A tryptophan on a surface helix is the most distinctive residue of this site on ribonuclease VapC, where it lies among small and nonpolar side chains flanked by glutamates and arginines. The binder is a 64-residue miniprotein. All structures and effects on binding described here are inferred by computation, and none has been measured.

Target sequence: MLALYLDTSALVSAFVQDDHSEWAAALLIRRADIVVSRWAETEFSSALGLRVRSGAMKADKRDQIEDTFDEWRRGRGECRMDDQDFSRCRLLLRQGVRLRTPDALHLAVVLRHDYDMATLDKDLATAARLQGIEVVSI

Starting binder sequence: VEFSEGGDKLTDEEFAELARETLEEFIEAYEEYKENGKPSPKRLERPKADLKLVFLMAQWRADQ

Folding the sequences together gives this model.
């Protein structure tokens, strides 16, 4: 059984209420072998910051969510990143993968570690499946 | 815990089952303390965080 890498879309949905939040939160509870990269947690904070700047979320609520995420994150395995992840990401983009850079980096990391992937992003799920990655999604 | 086919929301029964399972994992972690004479903060981190997720879901469901 391979570890399960969560991209940012799955993480945000698990901690910020949206239409898929119950699926995402239940996934986090059910799966013992979840790994999180520093890239995914960086994007998580960026996504929350955007919600604060746009007025969709108050800053004190963002702080509560960040604290809850940090507590959850400490109990999970780390997906370590390396310079070769960026090199592979660049190669994927040069070869025409249909992803924006942040998602291509998720894919590069997953390919190097031979992880399964959980994502709510359809383009990322499609690209990952084409590379032979098992994708857990809705 | 299992989702109903094609859904991304839990039924009330599915949610109650998830909550029960999550609480049982926390109790199990705490009972290991009783047997070993000292609680491990690290052993409780995962079950505690999972319970927080259950409480978030409960709040979201109540707010609907």
């Amino acid at each position: 059984m391979l570890a399960l890498y969560l991209d940012t879309s799955a993480l945000v949905s698990a901690f910020v209420q949206d239409d898929h939040s119950e699926w995402a939160a239940a996934l986090l509870i059910r799966r013992a072998d979840i790994v999180v990269s520093r890239w995914a947690e960086t994007e998580f904070s960026s996504a929350l910051g955007l919600r604060v700047r746009s007025g969709a979320m108050k800053a004190d609520k963002r702080d509560q969510i960040e604290d809850t995420f940090d507590e959850w994150r400490r109990g999970r395995g780390e997906c370590r990143m390396d310079d070769q992840d960026f090199s592979r990401c660049r190669l994927l983009l040069r070869q025409g993968v249909r992803l924006r850079t942040p998602d291509a980096l998720h894919l590069a990391v997953v390919l190097r570690h031979d992880y399964d992937m959980a994502t709510l992003d359809k383009d990322l799920a499609t690209a990952a499946r084409l590379q032979g990655i098992e994708v857990v999604s809705i | 815990v299992e989702f109903s086919e094609g859904g991304d929301k839990l039924t009330d029964e599915e949610f109650a089952e998830l909550a029960r399972e999550t609480l049982e994992e926390f109790i199990e972690a705490y009972e290991e303390y009783k047997e070993n004479g000292k609680p491990s903060p690290k052993r409780l981190e995962r079950p505690k965080a999972d319970l927080k997720l259950v409480f978030l879901m409960a709040q979201w469901r109540a707010d609907q």

In the starting model, the binder's N-terminal loop runs past the target's H20, E22 and W23, and L18 on its first helix rests against the target's A26 and I29. Its second helix spans the target from Q17 and F15, across A25, L28 and I29, to E71, W72 and R76. Each round edits the best design so far and is compared with it.

Round 1 combines K9Y, A49F and R61N, and is predicted to impair binding severely. No reliable pose emerges. In the starting design, the binder's K9 and R61 both lie against the target's E22, with R61 forming a salt bridge, while A49 sits against the target's W72. Removing positive charge near the glutamate and crowding the tryptophan are both plausible causes, and the starting design is retained.

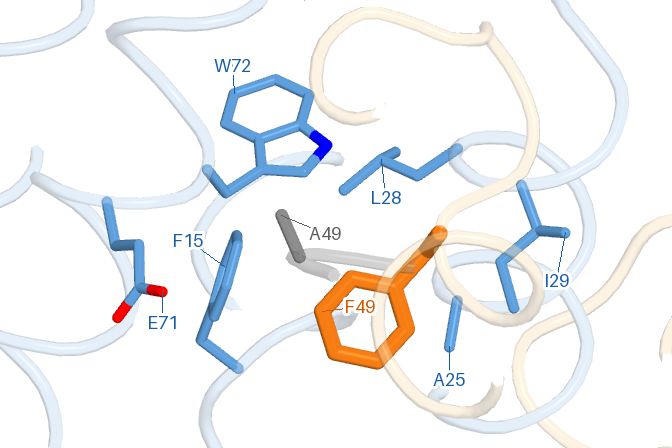
A49F, with the variant laid onto the earlier pose, showing the old side chain in gray, the new one in orange and target residues, including E71 and W72, in blue. Each close-up shows one of several predicted models, with close polar atoms joined by dashes; some don't hold up in repeat predictions, and the text doesn't count them.

In round 2, K48R, D50N and M57I are together predicted to improve binding. All three lie on the second helix. N50 stays against the target's I29 and trades the salt bridge to R76 for a hydrogen bond. I57 covers the target's E22 and A25 as methionine did, and position 48 has no persistent contact before or after. A neutral amide may be easier to bury beside I29 than a carboxylate, although no edit is isolated. All three are carried forward.

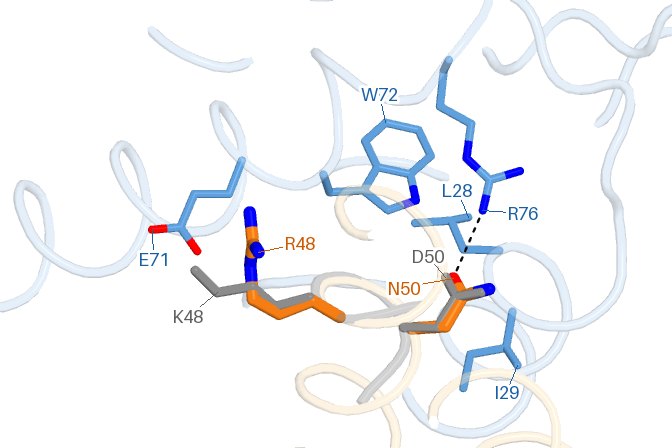
D50N and K48R near the target's I29, E71, W72 and R76.

Round 3 introduces K9Y, V54I and I57L, which are predicted to impair binding. Y9 only grazes the target's D19 and E22, as lysine did, and L57 keeps the contacts with E22 and A25. I54 reaches the target's I29 more fully than valine, and the binder's W60 picks up the target's V16. These contacts do not explain the decline, and the edits are dropped.

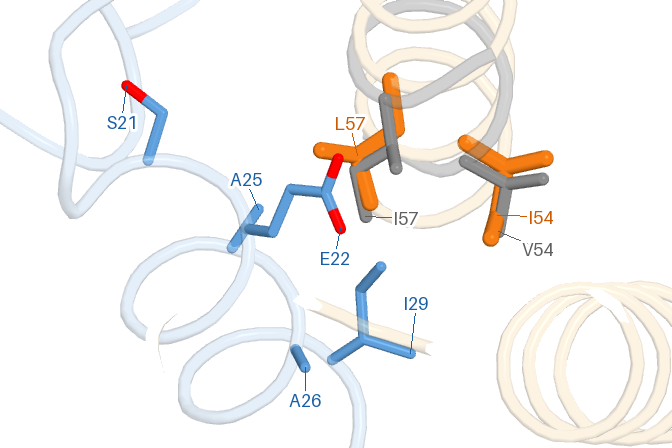
I57L and V54I beside the target's E22, A25 and I29.

The edits of round 4, E45Q, K52F and R61F, bring a large predicted impairment of binding. The complex cannot be placed with confidence. The binder's E45 was marginal to the interface, but K52 and R61 formed salt bridges with the target's E71 and E22, respectively. Phenylalanine cannot pair with a carboxylate, so losing these anchors along the second helix is a likely explanation.

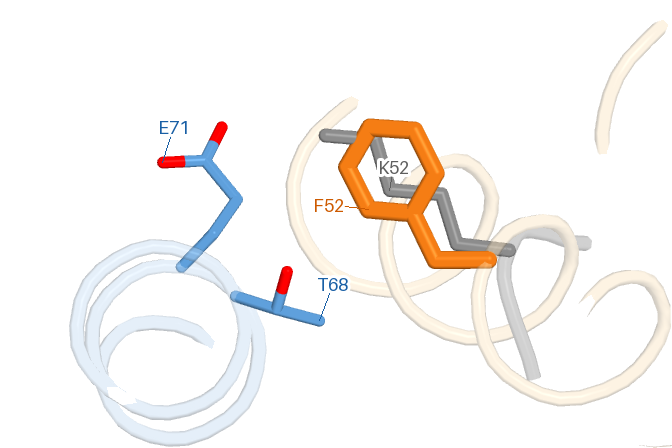
K52F near the target's T68 and E71.

Round 5 makes the single edit V1L, with binding predicted to be essentially unchanged. Valine at the binder's N-terminus touches the target's R30, and the longer leucine extends to W23, A26 and L27 as well. Added contact at a chain end, which is probably mobile, appears to be worth little. Valine stays.

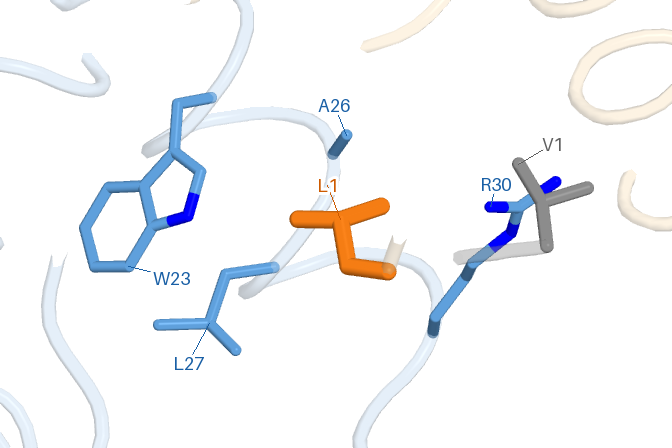
V1L beside the target's W23, A26, L27 and R30, with the old binder laid onto the new pose.

For round 6, the combination of E2Y, K9Y, L10F and I57L is predicted to impair binding. Position 2 remains away from the target, while Y9 gains a hydrogen bond to the target's D19, F10 reaches A26 and L57 adds S21. Elsewhere, the binder's R46 leaves the target's A32 and N50 loses its hydrogen bond to R76. Local gains may thus be offset by a shift of the second helix. K9Y and I57L also appear together in round 3, so neither can be blamed separately.

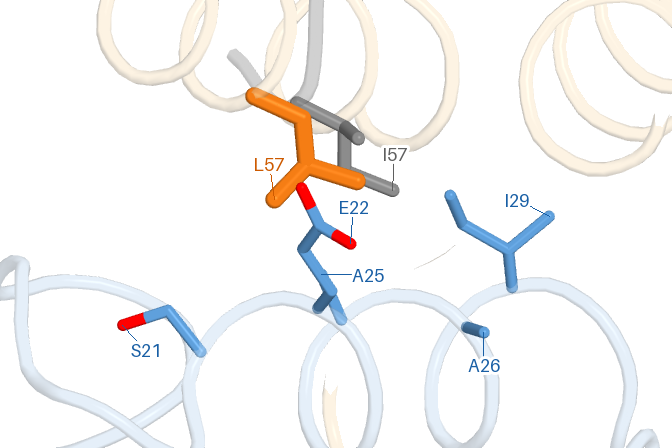
I57L against the target's S21, E22 and A25.

Round 7 tests E2Q, A49I, L56Y and W60Y, and binding is predicted to be strongly impaired. Tyrosine at position 60 gives up the tryptophan's contacts with the target's F15 and S21, lying instead against Q17 and D18 and hydrogen bonding to D19. Y56 also meets Q17, I49 adds the target's E71, and Q2 has no lasting contact. The binder's N50 again loses its bond to the target's R76. The smaller ring may be a poor substitute for the broad indole.

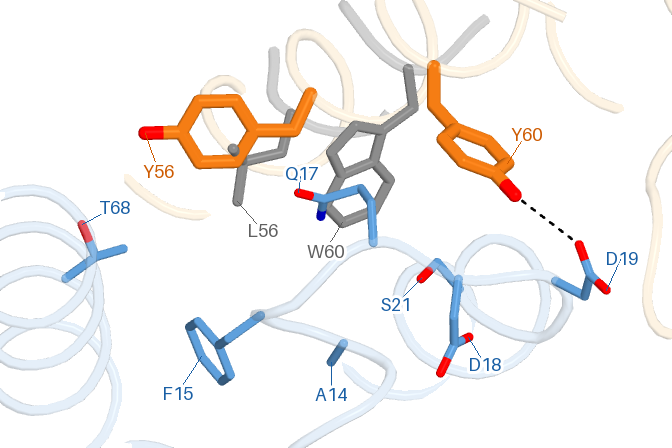
W60Y and L56Y near the target's F15, Q17, D18 and D19.

With V1T, F3Y, K9I and L53S, round 8 is predicted to impair binding markedly. The binder's L53 fills a nonpolar patch formed by the target's F15, L28 and I29, of which serine reaches only I29. T1 loses the target's R30, whereas Y3 stays on W23 and I9 settles against E22. Leaving the hydrophobic patch underfilled is the most natural explanation, although the loop edits may contribute.

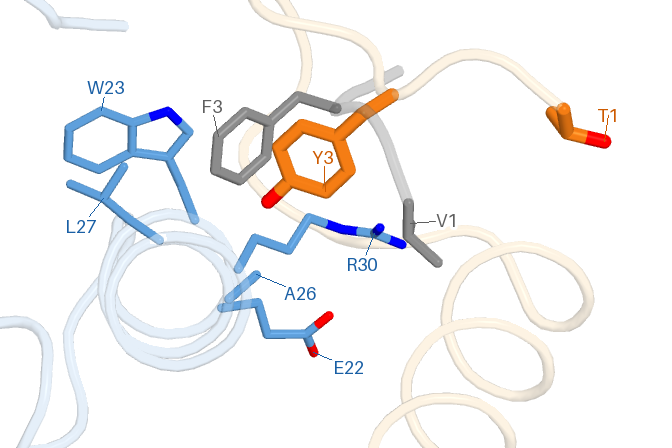
F3Y and V1T near the target's W23, A26 and R30.

Round 9 applies E2N, D8S, L10I and W60R, and the predicted impairment of binding is large. The binder's D8 had a side-chain hydrogen bond to the target's H20 and a backbone one to W23, and S8 abandons both for D19. R60 bonds to the backbone of the target's F15 but no longer packs against that residue or S21. I10 preserves the backbone bond to the target's E22, and N2 stays clear. Both the displaced loop and the missing indole could account for the result.

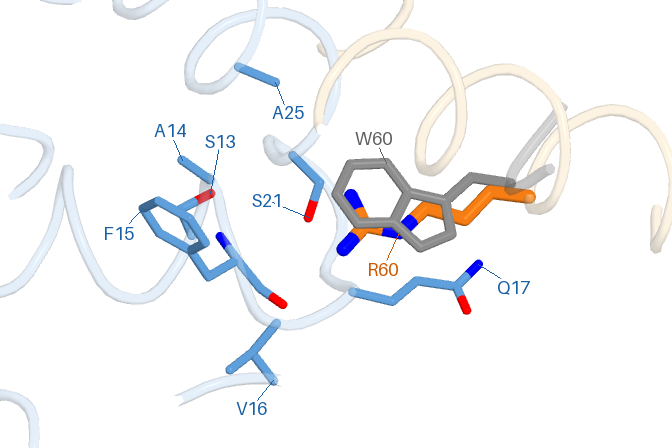
W60R beside the target's F15, Q17 and S21.

In round 10, E2D, L10Q and L53N are predicted to impair binding substantially. The model yields no dependable pose. The binder's E2 had no regular partner, and L10 held the target's E22 through its backbone, a bond that glutamine could in principle keep. Asparagine at position 53, however, would put a polar amide against the target's F15, L28 and I29. As in round 8, this patch seems to need a hydrophobic partner.

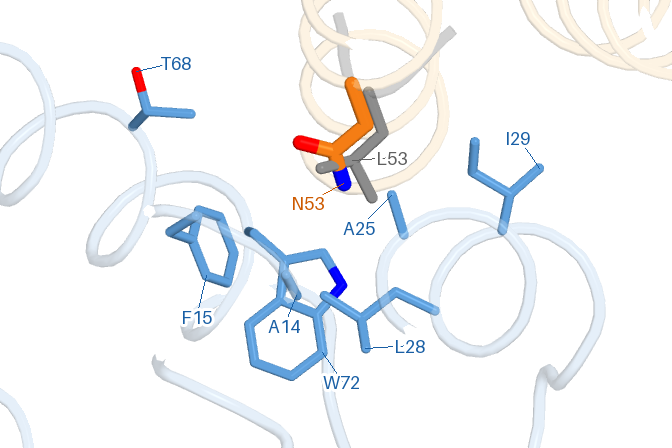
L53N facing the target's F15, L28 and I29.

N50F is the only edit in round 11, and it is predicted to impair binding severely. The binder no longer adopts a well-defined pose on the target. Its N50 fitted against the target's I29 while hydrogen bonding to R76. A phenyl ring cannot make that bond and is probably too large for a space that accommodates aspartate or asparagine.

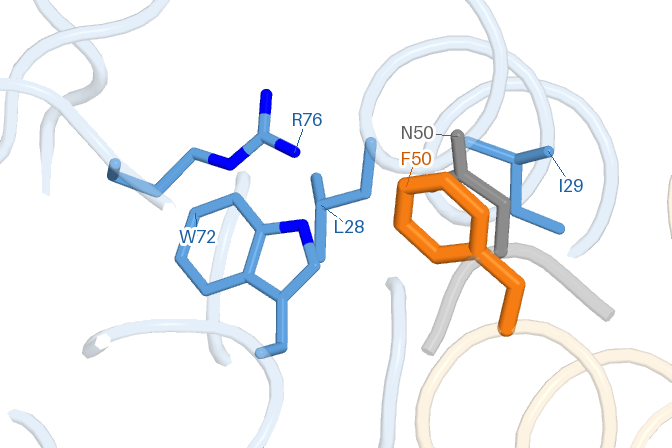
N50F among the target's L28, I29, W72 and R76.

Round 12 combines E2L, L18K, N50S and R61N, with a steep predicted impairment of binding. No trustworthy pose is obtained. Lysine at position 18 would bring positive charge to the target's nonpolar A26 and I29, next to the like-charged R30. Serine shortens the side chain that reached the target's R76, and N61 forfeits the salt bridge with E22. Any of these could be responsible, whereas position 2 had no lasting contact to lose.

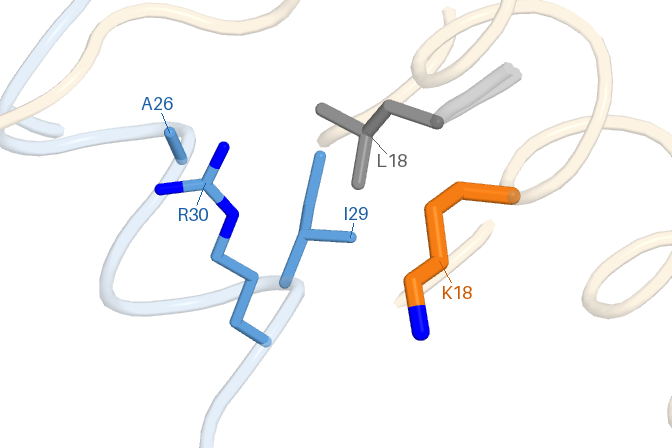
L18K near the target's A26, I29 and R30.

Round 13 tests E5F alone and is predicted to leave binding about the same. The glutamate in the binder's loop has no persistent partner, while phenylalanine lies against the target's W23. Two aromatic side chains are a chemically reasonable pair, but this contact brings no evident benefit, and the edit is not kept.

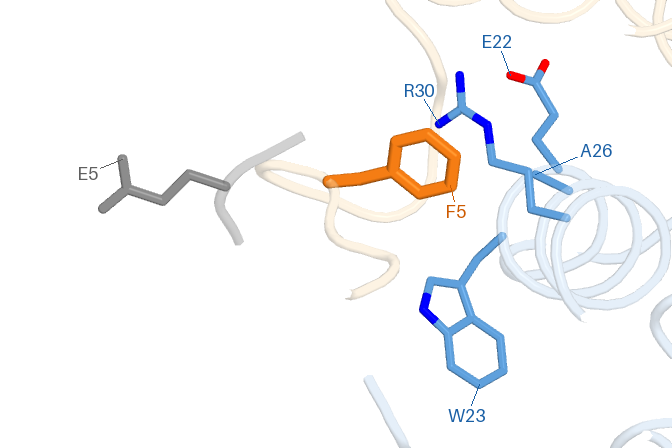
E5F near the target's W23, A26 and R30, with the old binder laid onto the new pose.

Round 14 joins E5F with D8P, P39A and A49M, a set predicted to improve binding. Here F5 rests on the target's A26 and R30. P8 gives up the hydrogen bond to the target's H20 but keeps the packing on H20 and I138 and the backbone bond to W23. M49 spans the target's E71 and W72, and A39 lies outside the interface. The binder's F3, K9 and L10 also gain contacts, although N50 loses its bond to the target's R76 and L53 leaves F15.

Proline may stiffen the loop in a shape that fits the target helix. Since E5F alone was neutral, the gain appears to require at least one of its companions. All four edits are carried forward.

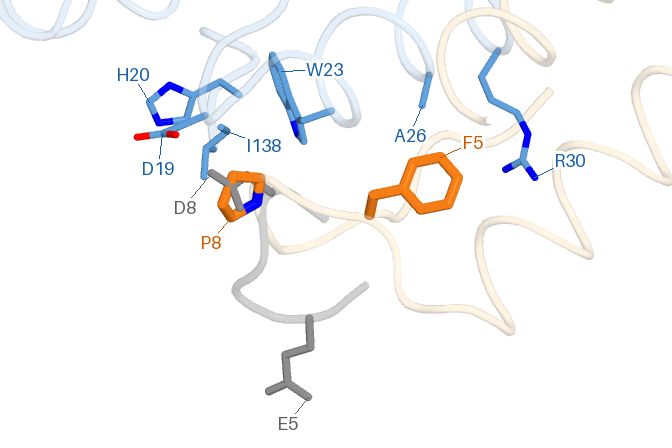
D8P and E5F along the target's H20, W23, A26, R30 and I138.

In round 15, F5Y, M49H and W60H are predicted to impair binding greatly. Each new side chain makes a hydrogen bond: Y5 to the target's R30, H49 to E71 and H60 to Q17. However, H60 loses the target's S21, and the binder's R46 loses its bond to the backbone of the target's A32. Polar bonds at exposed positions compete with water and may not repay the loss of larger or more hydrophobic side chains.

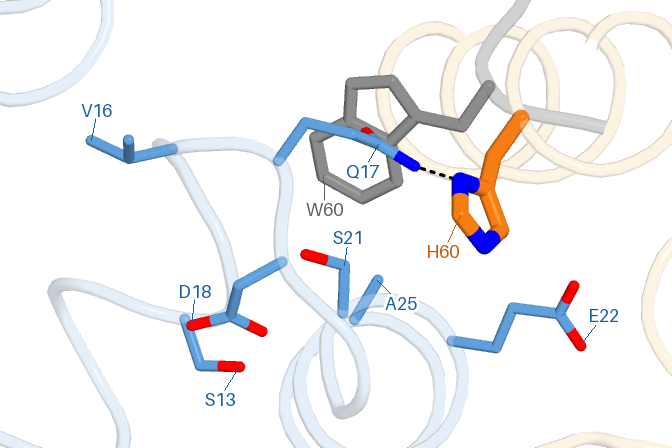
W60H near the target's Q17 and S21.

Round 16 makes V1L, E21D and R46M, with no appreciable change in predicted binding. L1 touches the target's R30, and D21 on the first helix preserves the salt bridge to it, while the binder's F5 slips off it. M46 gives up hydrogen bonds to the backbone of the target's A32 and G75 but removes a positive charge from beside R76. These effects may cancel, and the edits are set aside.

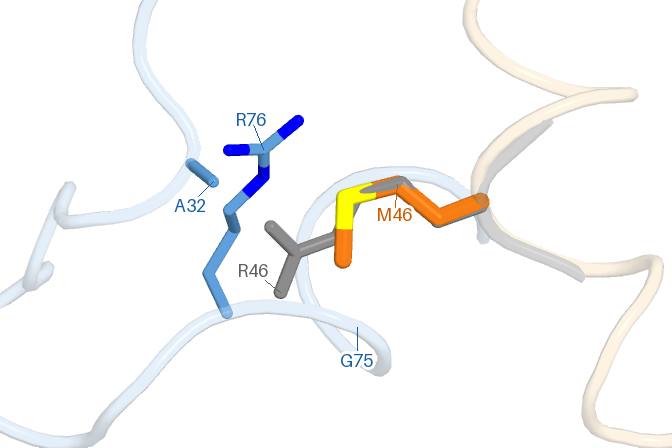
R46M beside the target's A32, G75 and R76.

The single edit of round 17, P8W, is predicted to impair binding. Tryptophan keeps the contacts with the target's H20 and I138 and the backbone bond to W23, and adds packing on W23 and L120. The larger footprint therefore does not explain the outcome. Losing proline's restraint on the loop is one possibility, and P8 is retained.

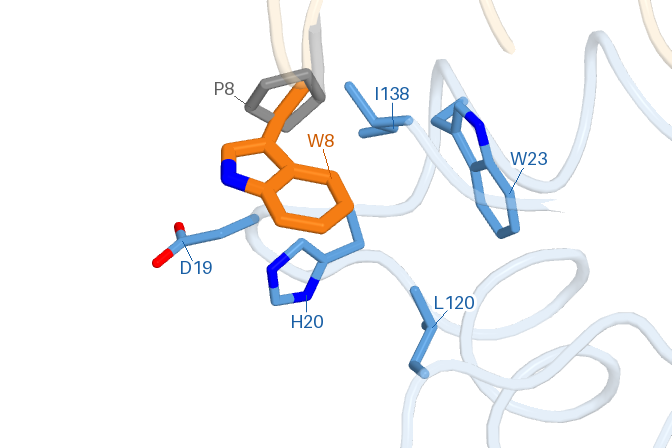
P8W among the target's H20, W23, L120 and I138.

Round 18 changes G6K alone, which is predicted to improve binding. Glycine had no regular contact, and lysine only brushes the target's W23 and I138. Nearby, the binder's F5 gains a backbone hydrogen bond to the target's W23 and P8 leaves I138, while on the second helix W60 reaches A25. The benefit is probably indirect, since replacing glycine narrows the conformations open to the loop. The edit is kept.

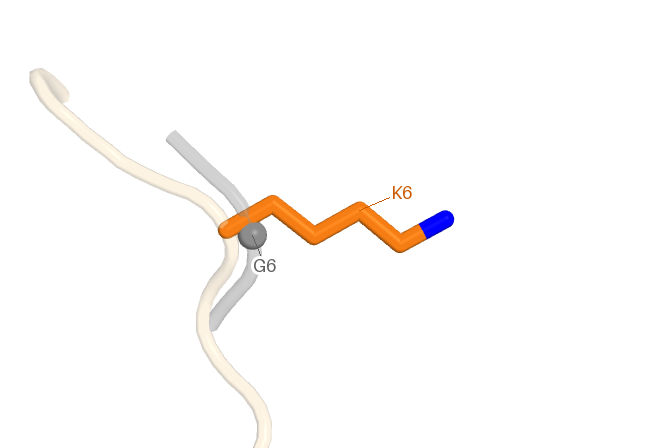
G6K in the binder's loop, with no target residue close enough to be drawn.

The best design overall is that of round 18, which carries E5F, G6K, D8P, P39A, K48R, A49M, D50N and M57I. It is predicted to bind far better than the starting design, and its interface is modelled with confidence.

Final binder sequence: VEFSFKGPKLTDEEFAELARETLEEFIEAYEEYKENGKASPKRLERPRMNLKLVFLIAQWRADQ

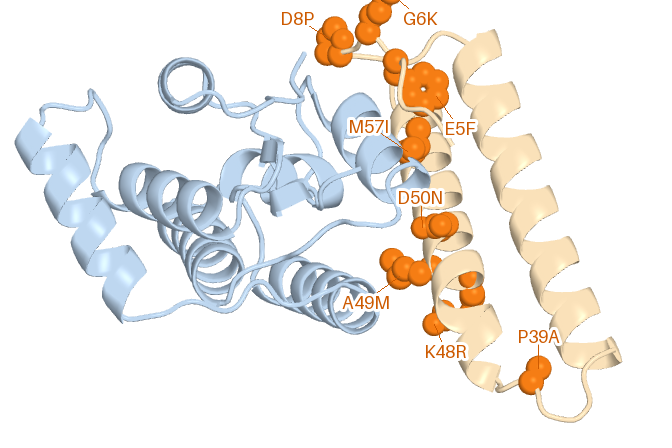
The final complex, with the target in pale blue, the binder in pale orange and side chains that differ from the start as orange spheres.

Against this target, the predictions favor hydrophobic cover of the helix bearing W23, edged by complementary charges. The binder's loop makes backbone hydrogen bonds to the target's E22, W23 and R30, with F3 and F5 lying over A26 and R30. It appears to benefit from restraint, with proline preferred to tryptophan at position 8 and lysine to glycine at position 6. On the binder's helices, L18, L53 and I57 supply aliphatic side chains for the target's A25, A26, L28 and I29, M49 covers W72, and W60 provides a broad ring at Q17 and S21. Position 50 suits a compact polar residue such as asparagine. At the edges, the binder's R61 pairs with the target's E22, R48 and K52 with E71, and E21 with R30.

The predictions argue most directly against a bulky aromatic residue at position 50 or 8. They also disfavor every variant that makes position 53 polar, replaces W60 or removes the charge of R61, although those changes always come with other edits. Extra contacts alone are a poor guide, since enlarging the footprint at position 1 or 5 by a single edit brings no predicted gain.